Q: The target's only tryptophan lies in a loop, at a site it shares with helices and strands. The protein is a DUF3783 domain-containing protein from Oscillospiraceae, possibly a single domain of it, and the binder is a nanobody.

Target: MFMSRKLLLFGFEELPTILAAAAAAGPFGAEVVPVARQDYNKPLAVLAGLDDDPGTVLPFNGGPLGGRMVVLCGLEDQVDRLLPALSQAGIGRDCLKAVLTPHNRTWTAVKLYQELLREHQAMNGR

Starting binder: QVQLVESGGGLAQAGGSLRLSCAASGRSISNYAMAWFRQPPGKEREFVAAGSPSGGSTYYADSVKGRFTISRDNAKNTVYLQMNSLKPEDTAVYYCAALLFHPGRSEEDYQYWGQGTQVTVSS

Here is the predicted structure of the unmutated complex.
């Protein structure tokens, strides 16, 4: 299966910020996928459209992540150009970033965010 | 494209030390988690150590905790593995690997790989 290029957006609650992300990703042929909070307990691969949604996962009813996160799918070879474009669109170092991998594709957004947040705080705290 | 080249392998005695280097080229490693894996003779490749892009978070296989230290110098685009208190069981080909943003323990997650450097520890 050929993987399409996607940028999954978590914690993007305002339309202008979503539109800015889409404008930055468009030249790379990437679809922006804003993820609703109710879906934060779904596997990343389901959110990326790589696996079918079995419909057995109850809607997430927890609080917000606490910040923004983006997950890059199929864009790994484009980061030298993509990261500056995202930064100019307001998606800089304050936004946590990851790539979709074989290991994390079954993780939820909440689990991934917590792992990335721990790394980010270590960088800033010391 | 990121090219990784390991060096610093060789022969050591049990209880000794070696320092491995992994020089990266083609792209800065500042956005990459960097890891070391090893393949002992006749065995599958296994995780050794990984570090976050900043170097602020490090992870080790239980077999090397307290003896090995991963570090990085982003200005030199280089990652290191300091190996102390070496044991014959540490004999392996050591590989450097890179993964964007955050580290993982599974080799199939890693995007770029070096060719490896042989480490041999005699009793």

How do they meet?

A: Every structure and outcome here is a computed prediction, and none comes from an experiment. Numbering runs sequentially along each chain, not by an antibody scheme.

The binder's CDR3 loop supplies most contacts. Its F101 nestles against target L72, K97, A98 and V99 on strands and L83 on a helix, while its L100 rests on target E76, V79 and V99. Binder H102, S106 and D109 hydrogen-bond to target loop residues N104, H103 and T101, respectively. In CDR1, R27 forms a salt bridge with target D80.

Each step alters the template, meaning the best design so far. All substitutions are in the binder.

Q: What does P53→D + Q111→Y do?

A: It underperforms in silico, so the template stays. In CDR2, P53 grazes target E119, whereas aspartate finds no lasting contact. In CDR3, Q111 lies against target E76, which tyrosine only skims. Both positions lose some contact, and either could be responsible.

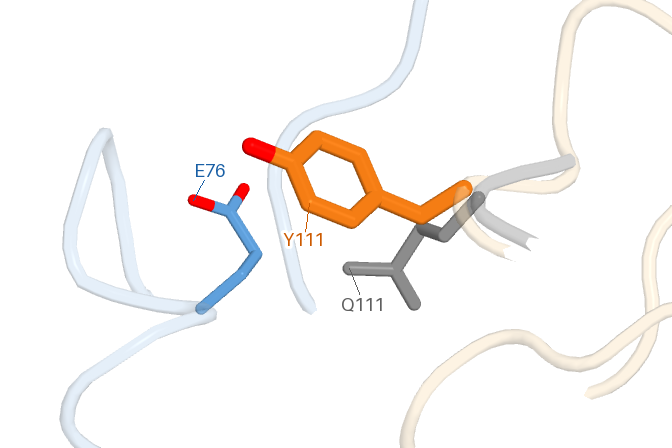
Q111→Y beside target E76, with the old side chain gray, the new one orange and target residues blue. Each close-up shows one of several predicted models, with close polar atoms joined by dashes; a bond that most other predictions lack is treated as absent in the text.

Q: And S52→D + P103→Y?

A: The modelled interface improves, and this becomes the template. In CDR3, P103 hardly reaches target helix residue E119, but tyrosine packs against it and adds a backbone hydrogen bond. Proline lacks an amide hydrogen, so replacing it may free the backbone to bond. Binder D52 only brushes target E119 and M123, while nearby binder S57 gains contacts with both. Neither substitution can take sole credit.

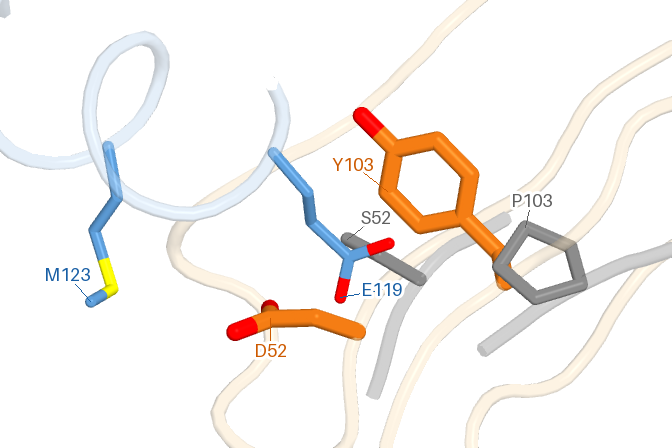
S52→D + P103→Y with target E119 and M123.

Q: How does N31→S + F101→Y fare?

A: It is a large predicted loss and is dropped. In the template, CDR1's N31 leans on target L83, and binder F101 occupies the mostly nonpolar patch there. The variant cannot be placed reliably, so its contacts are unknown. Burying tyrosine's hydroxyl could be costly, though the serine may also matter.

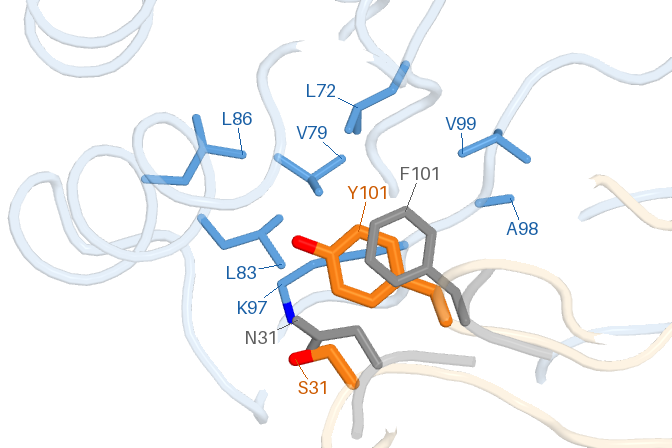
N31→S + F101→Y with target residues including L72, L83 and V99.

Q: What about S57→L + E108→S?

A: This is predicted to bind worse than the template. Leucine at CDR2 position 57 touches target E119, A122 and M123 but gives up serine's hydrogen bond to the E119 backbone. In CDR3, position 108 trades packing on target H103 for a hydrogen bond to it. The new contacts apparently fail to repay the old.

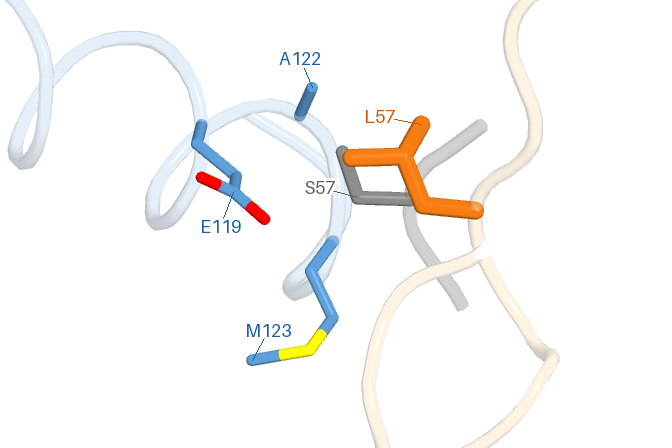
S57→L near target E119, A122 and M123.

Q: What comes of F101→Y + R105→P?

A: The design is expected to be a much weaker binder and is discarded. Binder R105 sits near the like-charged target R118, but any relief from removing it cannot be seen, because no dependable pose emerges. Proline may distort CDR3. Still, two heavy losses now share F101→Y, suggesting that the nonpolar patch tolerates a hydroxyl poorly.

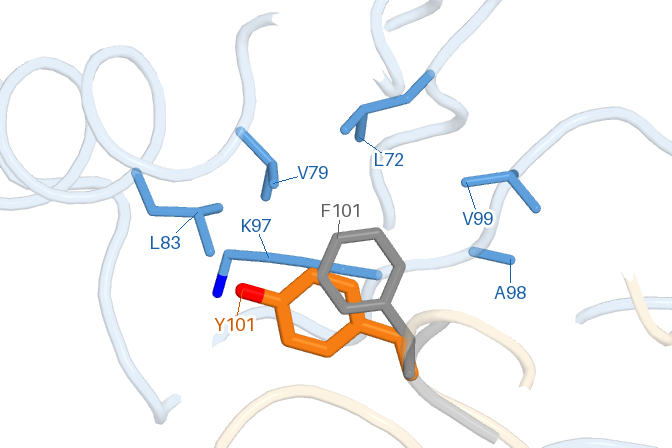
F101→Y amid target L72, V79, L83, K97, A98 and V99.

Q: And Y103→I + R105→K?

A: That pair outperforms the template in silico and is carried forward. Isoleucine keeps both the packing and the backbone hydrogen bond with target E119, so neither needs an aromatic ring. Where arginine sits near target R118, lysine forms a salt bridge with target E115 and lies along target H103 and W107, the tryptophan. Exchanging repulsion for attraction is a plausible reason, though the substitutions come together. Binder L99 also gains packing on target V99 and T101.

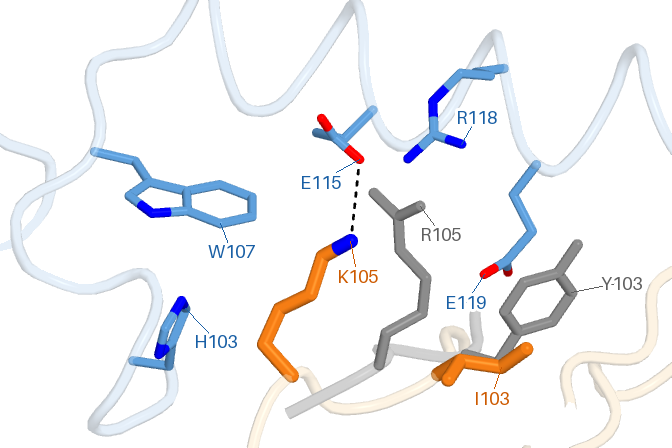
Y103→I + R105→K with target H103, W107, E115, R118 and E119.

Q: What happens with S57→W + Y59→W?

A: The modelled interface deteriorates sharply, and the template stands. Binder S57 hydrogen-bonds to the backbone of target E119 and M123, whereas tryptophan merely rests on target A122. Binder position 59 loses its faint contact with target R118 and E119. The bulk may disturb the wider fit, since binder H102 also loses its bond to the target V99 backbone.

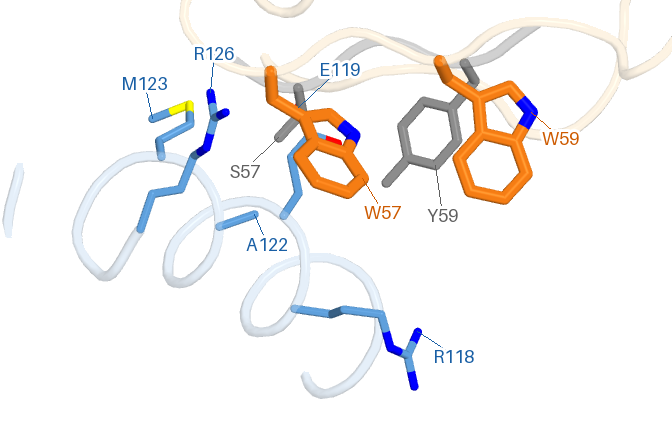
S57→W + Y59→W near target R118, E119, A122 and M123.

Q: How about S54→G + K105→T?

A: It is a predicted loss, so neither is kept. At CDR2 position 54, glycine retains little of serine's packing on target M123. Threonine at binder position 105 still meets target H103, but it is short and uncharged, and the W107 packing and E115 salt bridge disappear. Either change could contribute.

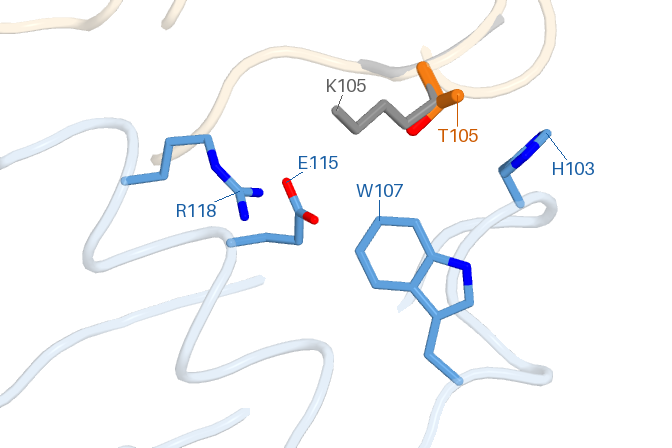
K105→T beside target H103, W107, E115 and R118.

Q: And D52→S + K105→T?

A: Predicted binding is about the same, leaving the template in place. Threonine again loses target W107 and E115. However, binder D52 holds a negative charge near target E119, and serine replaces that repulsion with packing. Binder S106 also gains a hydrogen bond to target H103. The gains and losses may cancel.

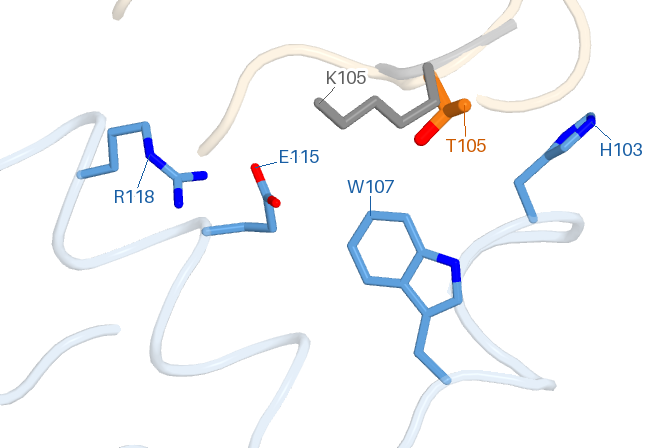
K105→T with target H103, W107, E115 and R118.

Q: What does T58→D + I103→A give?

A: It underperforms badly in silico and is set aside. CDR2 position 58 has no stable target contact in either form. Alanine at binder position 103 only grazes target E119 and M123, losing isoleucine's packing and backbone bond. The binder shifts, and its S57 loses the bond to E119 too. A larger side chain may be needed to seat the loop.

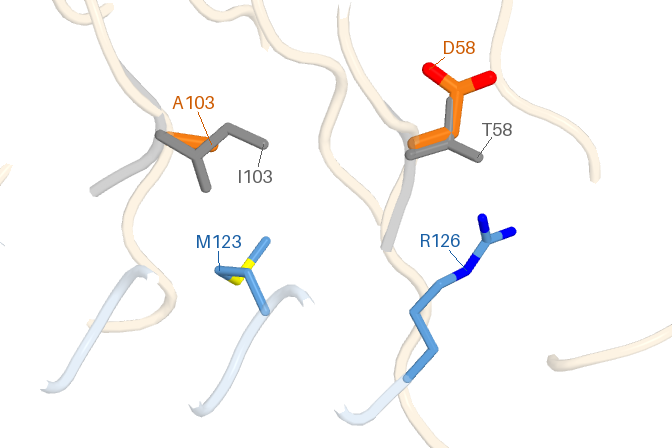
T58→D + I103→A near target M123 and R126, with the old binder laid onto the new pose.

Q: What of F101→L + H102→L?

A: It is predicted to bind far worse, and the template holds. Besides F101's nonpolar contacts, the template has H102 packing on target A98 and L116 and bonding to the target V99 backbone. The variant has no trustworthy placement. Leucine offers neither a flat ring nor a side-chain hydrogen bond, so hydrophobicity alone seems insufficient for this pair.

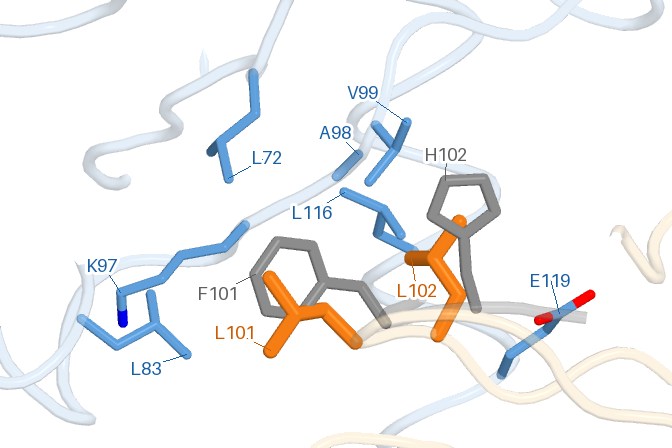
F101→L + H102→L with target residues including L83, A98, V99 and L116.

Q: And S57→N + K105→N?

A: This is expected to be a weaker binder and is not kept. Although polar, asparagine at binder position 57 loses serine's bonds to the target backbone and simply touches target A122. At binder position 105 it preserves packing on target H103 and W107 but lacks the E115 salt bridge. Charge may therefore matter there, though this step cannot separate the two effects.

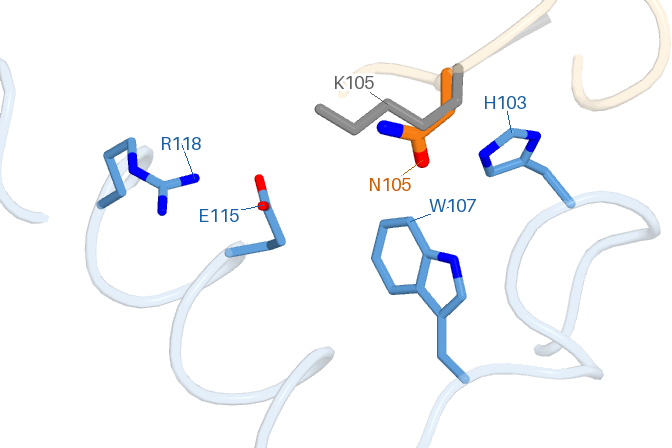
K105→N beside target H103, W107, E115 and R118.

Q: How does D52→S + G56→S turn out?

A: It is a predicted gain and becomes the template. Restoring binder S52 again replaces a like charge near target E119 with packing, this time with binder K105 intact. Binder S57 also settles against E119. At CDR2 position 56, glycine skims target A122 and M123, and serine skims E119, H120 and A122, which explains little. Charge relief is a reasonable but unproven cause.

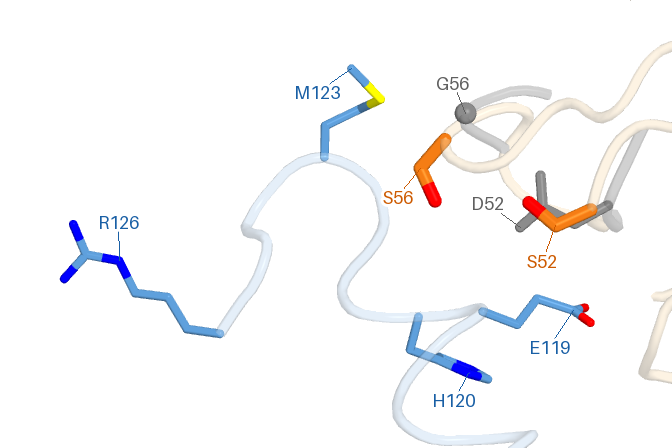
D52→S + G56→S with target E119, H120, M123 and R126.

Q: What follows from I103→F + D109→L?

A: A large predicted loss, so both are dropped. Phenylalanine at binder position 103 lies on target M123 instead of holding E119. In CDR3, D109 hydrogen-bonds to target T101 and the H103 backbone, while leucine only packs on H103. The pose moves, and binder R27 loses its salt bridge with target D80, perhaps because two anchors go at once.

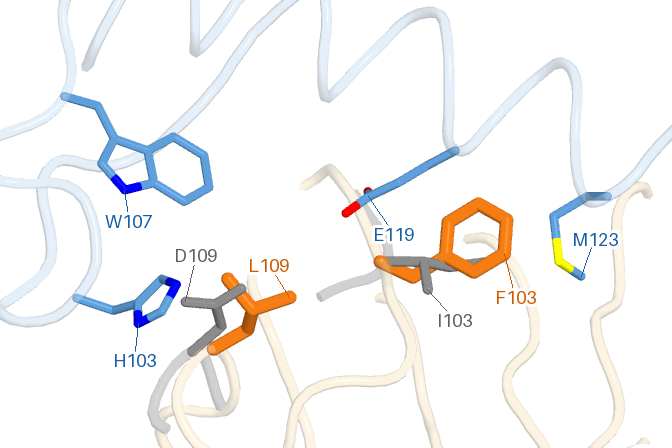
I103→F + D109→L near target H103, W107, E119 and M123, with the old binder laid onto the new pose.

Q: And Y59→N + D109→E?

A: The modelled interface deteriorates greatly, and the template is unchanged. Glutamate keeps the charge and still touches target H103, but loses both of aspartate's hydrogen bonds, suggesting that length matters here. Asparagine loses tyrosine's light contact with target E119, and binder S52 and S57 let go of E119 as well, so CDR2 may share the blame.

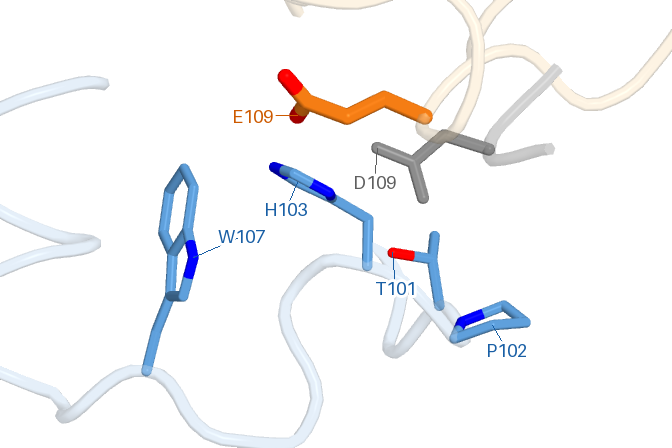
D109→E beside target T101, P102, H103 and W107.

Q: Which design is best overall?

A: The one carrying G56→S + P103→I + R105→K relative to the start, with position 52 back at serine. It is predicted to bind far better than the starting design, and its interface is modelled with confidence.

Final binder: QVQLVESGGGLAQAGGSLRLSCAASGRSISNYAMAWFRQPPGKEREFVAAGSPSGSSTYYADSVKGRFTISRDNAKNTVYLQMNSLKPEDTAVYYCAALLFHIGKSEEDYQYWGQGTQVTVSS

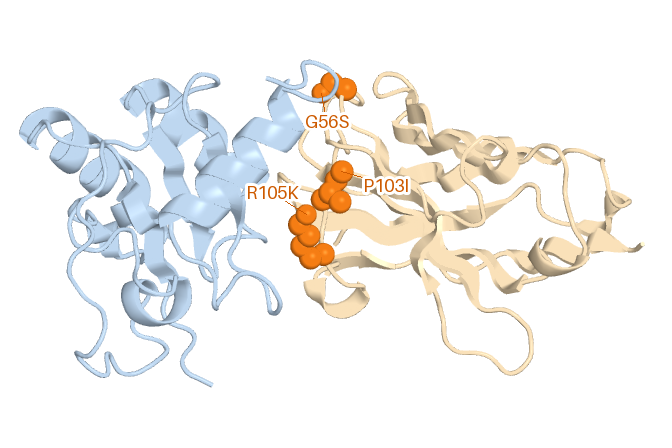
The final complex, with the target pale blue, the binder pale orange and side chains that differ from the start as orange spheres.

Q: What does this target want from a binder?

A: The predictions favor a CDR3 core of L99, L100, F101 and H102 over the surface around target V99, with phenylalanine on the nonpolar patch and histidine bonding to backbone. They favor a substantial side chain such as isoleucine at binder position 103 to hold target E119, lysine at 105 to reach target W107 and E115, and aspartate at 109 to bond with target T101 and H103. Small, neutral serines at binder positions 52 and 57 suit the surroundings of E119, while binder R27 pairs with target D80.

Because substitutions come in pairs, individual preferences remain inferences. With that caution, the predictions disfavor tyrosine or leucine at binder position 101, alanine or phenylalanine at 103, larger residues at 57, an acid beside target E119, loss of the lysine's salt bridge, and a longer or nonpolar replacement for binder D109.